The target is the bacterial ribosomal silencing factor RsfS.

Target sequence: MEPLELAKKVVEILDELKAENIVMLDVKGMTPMCDYFVIATIISPLQSQAIVDRLEQFGKQQKVPRNLEGGPSSKWILVDLGDVIVHLFGKEERLYYNLEELWKRKS

Starting binder sequence: DFVKRLKKAENALDIVEAFVDWLAEEYGEEEAEEILRKFGKKGYIKMLARFQLALKSEDPDEKIEEILKKLRKR

Folding the sequences together gives this model.
Amino acid sequence: MEPLELAKKVVEILDELKAENIVMLDVKGMTPMCDYFVIATIISPLQSQAIVDRLEQFGKQQKVPRNLEGGPSSKWILVDLGDVIVHLFGKEERLYYNLEELWKRKS
Amino acid sequence: DFVKRLKKAENALDIVEAFVDWLAEEYGEEEAEEILRKFGKKGYIKMLARFQLALKSEDPDEKIEEILKKLRKR
């Protein structure tokens, strides 16, 4: 699956599970880590666990990496799907780290 | 000159390049790679975000040096 389509499917999963303020950032050429970040706000550990479980199932189906940094109670969970890295933030942590500004393309 | 490079940074790529170069100068290429591996992807991205926050602070030089001091300890 192409990286952009992988990212779009991730957005669909996050939307189905009611993650808030879902943003996709194109980071190709800005870092060797991946092609896209997908960033969303989470509101509870139960929601976080459901999202992580679904993303891990999706990654397995797509035969892509499935590395996790942070647990369900974490205010910043990183799910590494290879070409796409998903960032699940609590509201305050999202504002604090502000990855959207850090990884903003200039033109 | 690391601090000067960060202050001129316009995007994440500039910050990445400055930080990776600083690590290589400080620790050598091989150790810098090991440090980055130990950070994981979250730790690396967290560090870049902290540099950006420092650049927007009231005293960027002080905040950047605080970040580097913590790095040198572990």
């Amino acid at each position: 699956m192409e990286p952009l389509e992988l990212a779009k499917k991730v957005v669909e999963i996050l939307d189905e599970l009611k993650a808030e303020n879902i943003v996709m950032l194109d980071v190709k050429g800005m870092t060797p880590m991946c092609d896209y970040f997908v960033i969303a706000t989470i509101i509870s550990p139960l929601q976080s666990q459901a999202i992580v479980d679904r993303l891990e199932q999706f990654g397995k189906q797509q035969k892509v990496p499935r590395n996790l940094e942070g647990g369900p109670s974490s205010k910043w969970i990183l799910v590494d799907l290879g070409d796409v890295i998903v960032h699940l933030f609590g509201k305050e942590e999202r504002l604090y780290y502000n990855l959207e500004e850090l990884w903003k393309r200039k033109s | 000159d690391f601090v000067k490079r960060l202050k001129k940074a316009e995007n994440a790529l500039d910050i990445v390049e400055a930080f990776v170069d600083w690590l290589a100068e400080e620790y050598g290429e091989e150790e810098a790679e090991e440090i980055l591996r130990k950070f994981g992807k979250k730790g690396y991205i967290k560090m870049l975000a902290r540099f950006q926050l420092a650049l927007k602070s009231e005293d960027p030089d002080e905040k950047i040096e605080e970040i580097l001091k913590k790095l040198r300890k572990r």

All structures here are computed rather than measured, so read every effect on binding as a prediction.

Q: Does K41M sacrifice the starting binder's binding strength?

A: Yes, predicted strength is sacrificed. Lys41, in the binder's helix 4, forms a salt bridge with target Asp80, lies against target Met33 and hydrogen-bonds through its backbone to target Glu69. The variant cannot be placed reliably on the target, plausibly because uncharged methionine cannot pair with Asp80. The starting design remains the running best.

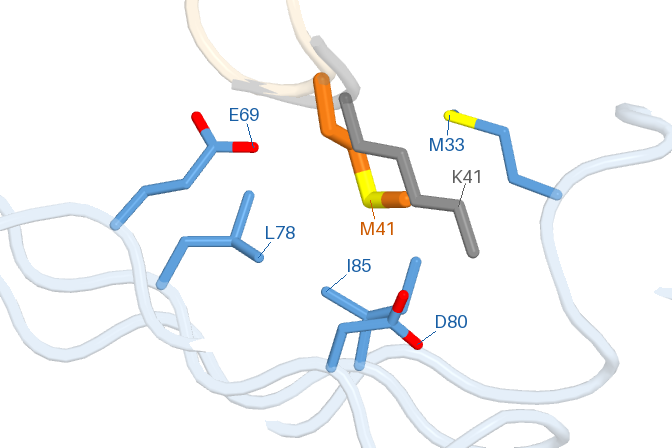
K41M is shown with the old side chain in gray, the new one in orange, and target Met33, Glu69 and Asp80 in blue. Here and below, any dashes link polar atoms that lie close in one sampled model; a bond that most other predictions lack is treated as absent in the text.

Q: Does K46P compromise recognition of the target?

A: Yes, recognition is predicted to suffer, and Lys46 stays. This binder lysine rests against the rings of target Trp76 and Tyr97, while the proline variant has no dependable bound model. Proline lacks both lysine's reach and a backbone amide hydrogen, so it may lose those contacts and distort helix 4.

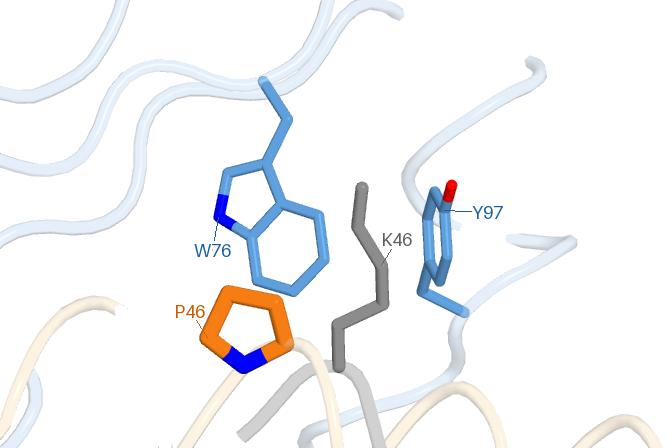
K46P is shown beside target Trp76 and Tyr97.

Q: I'm deciding whether to order the A12L variant. Does it bind better or worse than the running best?

A: Neither, predicted binding is about the same, and Ala12 stays. In binder helix 2, alanine contacts target Leu102 and Trp103. Leucine keeps both and also reaches target Met30, so a larger side chain fits, but the added contact brings no clear benefit.

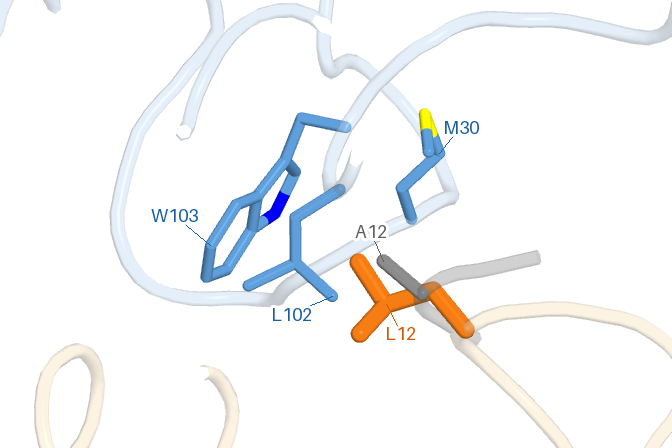
A12L is shown with target Met30, Leu102 and Trp103.

Q: Can you tell me whether K42Y+I45M+L53F damages the interface?

A: Yes, binding is expected to suffer, and the set is dropped. Binder Lys42 engages target Glu69, Trp76 and Leu78; binder Ile45 nestles among target Met33, Phe37, Trp76 and Leu99; and binder Leu53 meets target Tyr96. With all three replaced, no trustworthy complex emerges. Reshaping so much of helix 4 may spoil its fit, but no single substitution can be blamed.

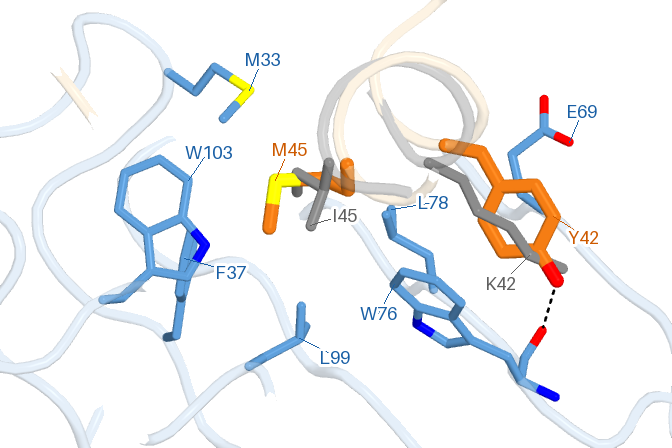
K42Y and I45M are shown with target residues including Phe37, Glu69, Trp76 and Leu78.

Q: Does E10D sacrifice binding strength?

A: No, modelled strength is preserved, though with no gain Glu10 stays. This binder loop residue lies against target Lys106, and the shorter aspartate forms a salt bridge with it. A charge pair on a loop may add little because water competes for both partners.

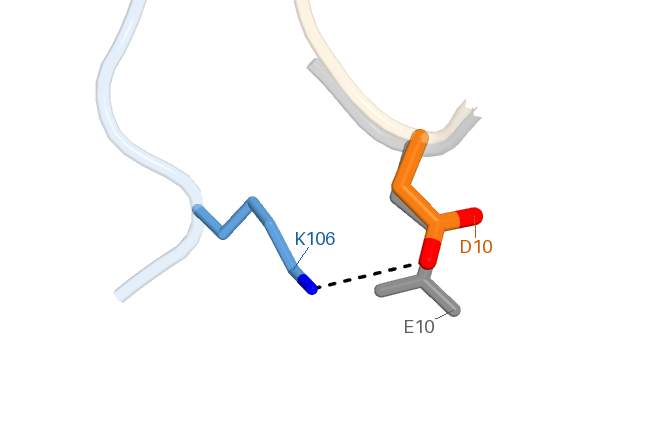
E10D is shown next to target Lys106.

Q: Does N11D+L13R+G43K compromise recognition of the target?

A: No, predicted recognition improves, and this becomes the running best. In binder helix 2, Leu13 only grazes target Gly29 and Met30, whereas Arg13 settles against Met30. In the binder loop, Asp11 keeps asparagine's faint contacts with target Leu102 and Lys106 and also brushes target Lys104. Binder Gly43 skims target Glu69, but Lys43 has no lasting partner. Arginine's reach or an acid near the target's lysines could help, but the trial does not separate them.

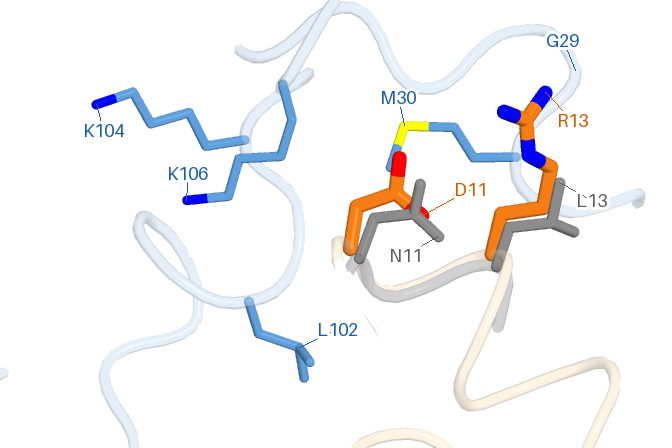
N11D and L13R are shown with target Met30, Leu102, Lys104 and Lys106.

Q: I'm considering ordering the R50L variant. Does it bind better or worse than the running best?

A: Better; predicted binding improves, and Leu50 is carried forward. Arg50, in binder helix 4, makes no persistent target contact, while leucine lightly touches target Tyr96 and Tyr97. A nonpolar side chain may suit these rings, although such faint contact is only a partial explanation.

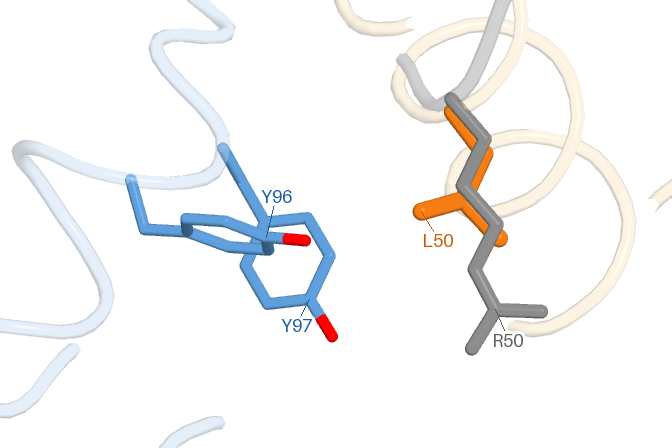
R50L is shown beside target Tyr96 and Tyr97.

Q: Would you be able to tell me whether K42T damages the interface?

A: Yes, binding is expected to suffer, so Lys42 stays. Binder Thr42 still touches target Glu69 and Leu78, but loses the hydrogen bonds to Glu69 and the backbone of target Trp76, and no longer rests on Trp76. Binder Ile45 also parts from target Trp76, His87 and Leu99. New contacts at binder Asp11 and Lys41 do not compensate, suggesting that the long lysine helps seat this stretch of helix 4.

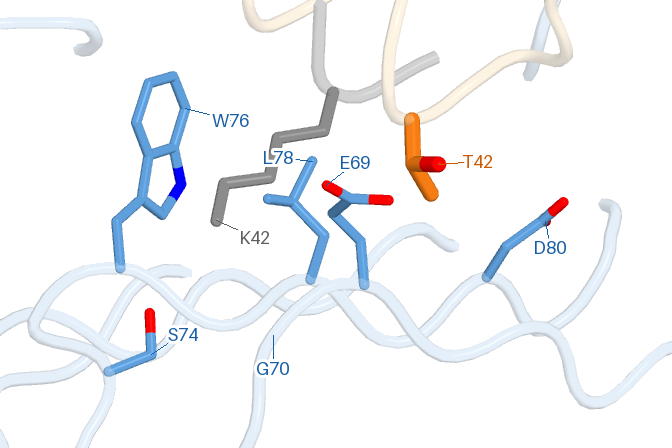
K42T is shown with target residues including Glu69, Trp76 and Leu78.

Q: Does L36I+K38R sacrifice binding strength?

A: No, computed strength is preserved, and the running best is unchanged. Both positions lie in binder helix 3 and make no sustained target contact before or after. Each substitution also keeps the side chain's chemical character, which fits a neutral result.

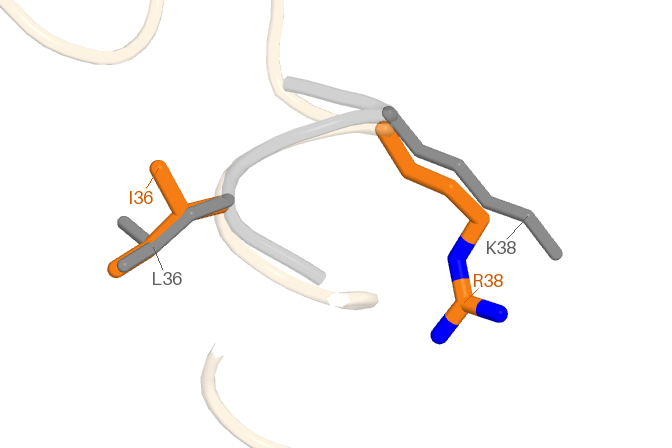
L36I+K38R is shown, with no target residue near enough to draw.

Q: Does A12V compromise recognition of the target?

A: No, modelled recognition improves, and Val12 joins the running best. Like alanine, binder Val12 contacts target Leu102 and Trp103, although alanine's backbone hydrogen bond to Leu102, present in the preceding design, disappears. Since leucine brought no gain earlier, the benefit probably reflects valine's compact, branched shape more than size alone.

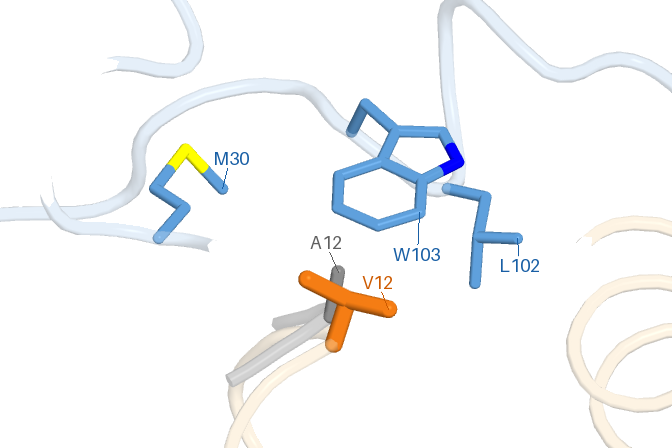
A12V is shown with target Met30, Leu102 and Trp103.

Q: I'm deciding whether to order V12G. Does it bind better or worse than the running best?

A: Much worse; predicted binding drops sharply, and Val12 stays. Binder Gly12 makes a backbone hydrogen bond with target Leu102 but gives up the nonpolar contacts with Leu102 and Trp103. Elsewhere, binder Val16 reaches Trp103 and binder Gln52 gains hydrogen bonds to the target backbone, while binder Lys41 loses its bond to target Glu69. Glycine probably leaves a gap and may loosen helix 2.

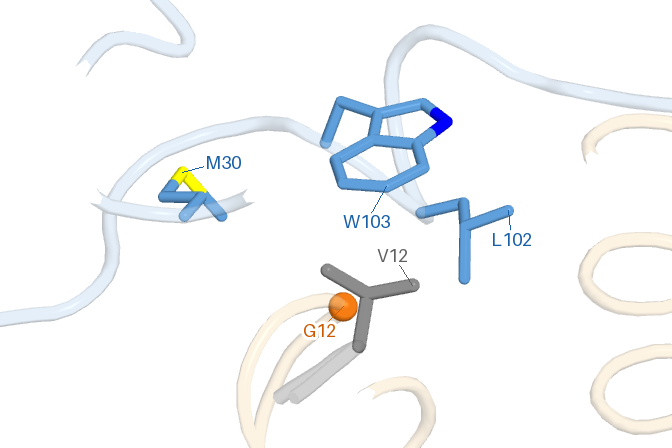
V12G is shown beside target Met30, Leu102 and Trp103.

Q: Can you tell me whether R13Q+P-for-Leu at position 50, written R13Q+L50P, damages the interface?

A: Yes, binding is expected to suffer badly, and neither substitution is kept. Binder Arg13 leans on target Met30, and binder Leu50 brushes target Tyr96 and Tyr97; the variant has no reliable bound arrangement. Proline disrupting helix 4 is a reasonable suspect, but losing arginine may also matter.

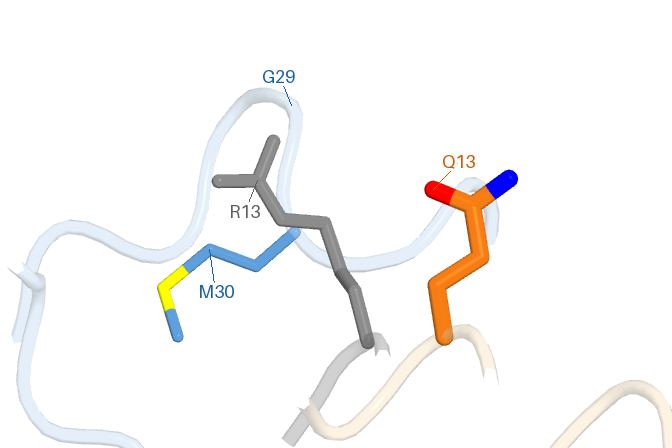
R13Q is shown with target Gly29 and Met30.

Q: Does L53V+E62K sacrifice binding strength?

A: No, predicted strength improves, and both substitutions are carried forward. Binder Val53 keeps leucine's contact with target Tyr96, while position 62, in binder helix 5, has no stable target partner either way. Elsewhere, binder Asp11 settles against target Lys106, binder Leu50 meets target Tyr97 more fully, and binder Gln52 hydrogen-bonds to the backbone of target Asn98. The smaller valine may let helix 4 sit closer, but the charge reversal could contribute too.

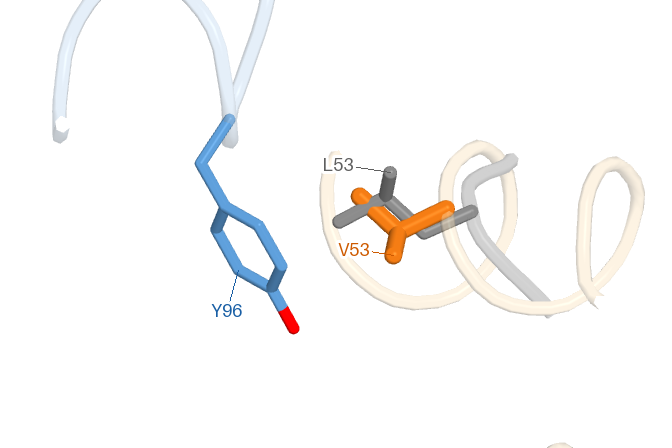
L53V is shown next to target Tyr96.

Q: Does V16L+R74Q compromise recognition of the target?

A: No, predicted recognition is essentially unaffected, and the pair is not adopted. Binder position 16 is in helix 2 and position 74 ends the chain. Neither holds on to the target before or after, which probably explains why little changes.

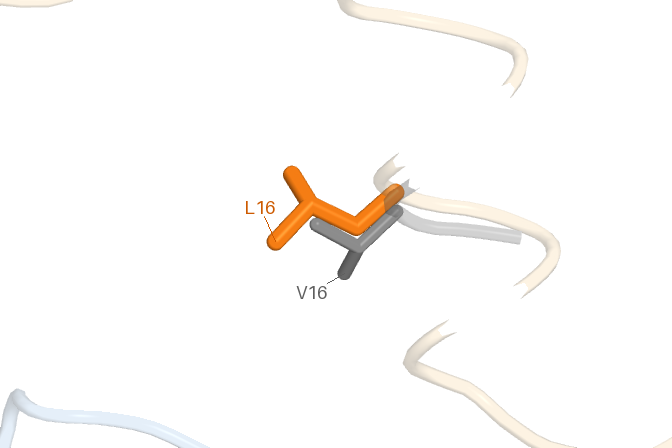
V16L is shown, with no target residue close enough to draw.

Q: I'm thinking of ordering K41R+L48M. Does it bind better or worse than the running best?

A: Worse; computed binding drops, and the running best stands. Binder Arg41 retains the salt bridge to target Asp80, adds hydrogen bonds to the backbones of target Met33 and Gly82, and reaches target Ile85. However, binder Leu48 rests on target Trp103, whereas Met48 only grazes target Leu102. Losing the tryptophan contact may outweigh arginine's gains, though neither substitution is tested alone.

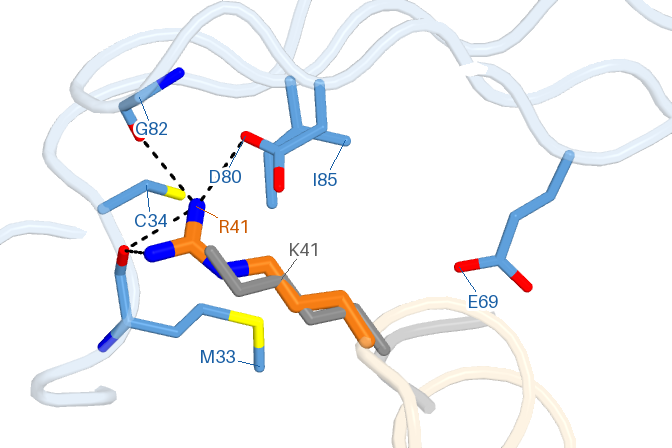
K41R is shown with target residues including Met33, Asp80, Gly82 and Ile85.

Q: Could you tell me whether V12G damages the interface now that the binder carries L53V+E62K?

A: Yes, predicted binding again suffers greatly, and Val12 stays. Binder Gly12 once more trades side-chain contact with target Leu102 and Trp103 for a backbone hydrogen bond to Leu102. Extra contacts from binder Val16 and Lys41 do not rescue it. The repeat strengthens the inference that this patch needs a nonpolar side chain.

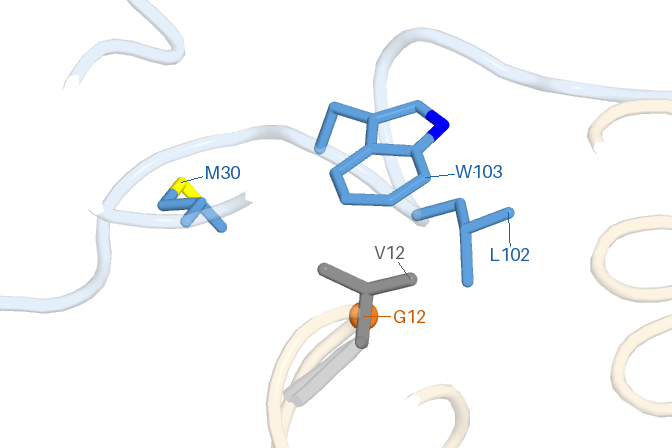
V12G is shown with target Met30, Leu102 and Trp103.

Q: Does K42G sacrifice binding strength?

A: Yes, a great deal of predicted strength is lost, so Lys42 stays. Binder Gly42 merely skims target Leu78, with none of lysine's contacts or hydrogen bonds to target Glu69 and Trp76. Binder Ile45 also loses target Trp76 and Leu99, and binder Lys46 loses target Tyr97, although binder Lys41 gains contacts. As with threonine, shortening this side chain appears to unseat its neighbors, and glycine's flexibility may add to the cost.

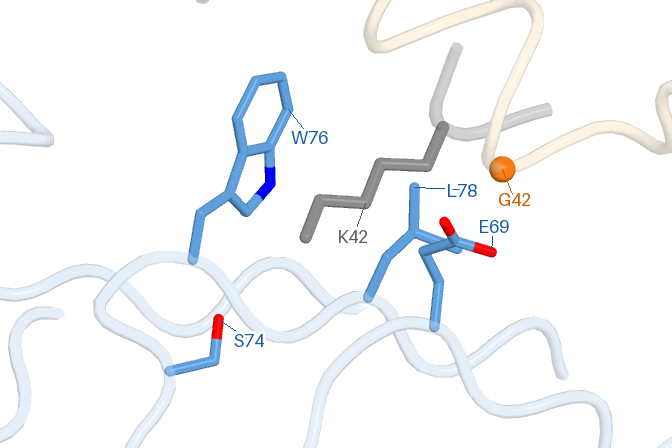
K42G is shown with target Glu69, Ser74, Trp76 and Leu78.

Q: Does K38R alone compromise recognition of the target?

A: No, modelled recognition is about the same, and Lys38 stays. Neither lysine nor arginine at this site in binder helix 3 keeps contact with the target, and the positive charge is conserved.

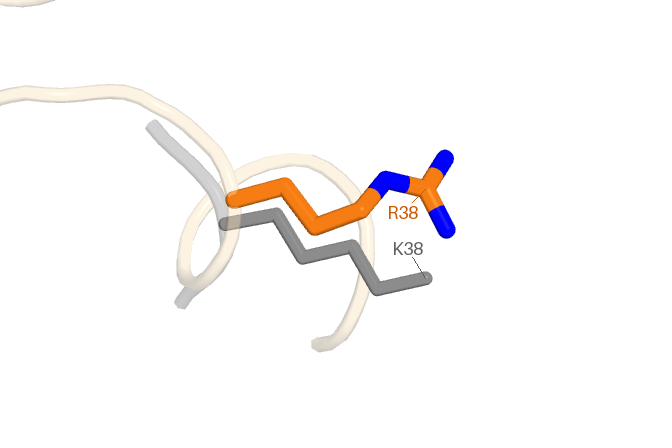
K38R is shown, with no target residue near enough to appear.

The overall best design carries N11D+A12V+L13R+G43K+R50L+L53V+E62K. It is predicted to bind far better than the starting design, with a confidently modelled interface.

Final binder sequence: DFVKRLKKAEDVRDIVEAFVDWLAEEYGEEEAEEILRKFGKKKYIKMLALFQVALKSEDPDKKIEEILKKLRKR

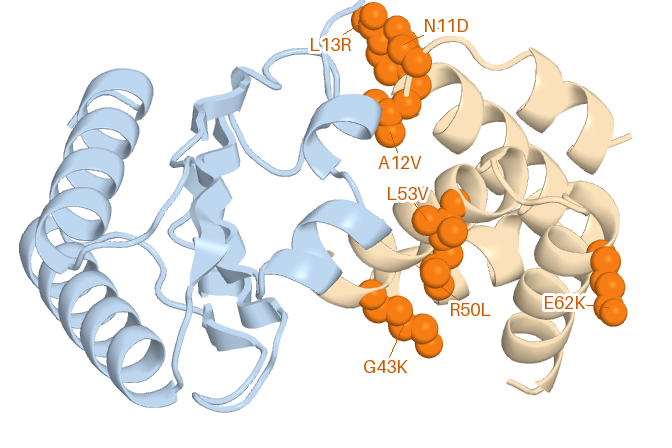
The final complex is shown with the target in pale blue, the binder in pale orange and the side chains that differ from the start as orange spheres.

The predictions favor a binder whose helix 4 carries most of the interface. At one end, they favor Lys41 paired with target Asp80, and Lys42 reaching along target Glu69, Trp76 and Leu78. Binder Tyr44 covers target Met33, and binder Ile45 sits in the largely nonpolar site around target Phe37, Trp76 and Leu99. Farther along, binder Lys46, Ala49 and Leu50 meet target Tyr97, binder Leu48 meets target Trp103, and binder Val53 meets target Tyr96, while binder Gln52 hydrogen-bonds to the target backbone. Leucine at 50 helps on its own; the preferences at 45, 48 and 53 rest on combined substitutions.

On the binder's second contact surface, the predictions favor a compact, branched Val12 against target Leu102 and Trp103. Binder Asp11 and Arg13, supported only as part of a group, flank it at target Lys106 and Met30.

They disfavor glycine at binder positions 12 and 42, a short side chain at 42, an uncharged methionine at 41 and proline within helix 4. Conservative substitutions away from the interface offer little, and added hydrogen bonds do not appear to repay lost side-chain contact with the target's two tryptophans, Trp76 and Trp103.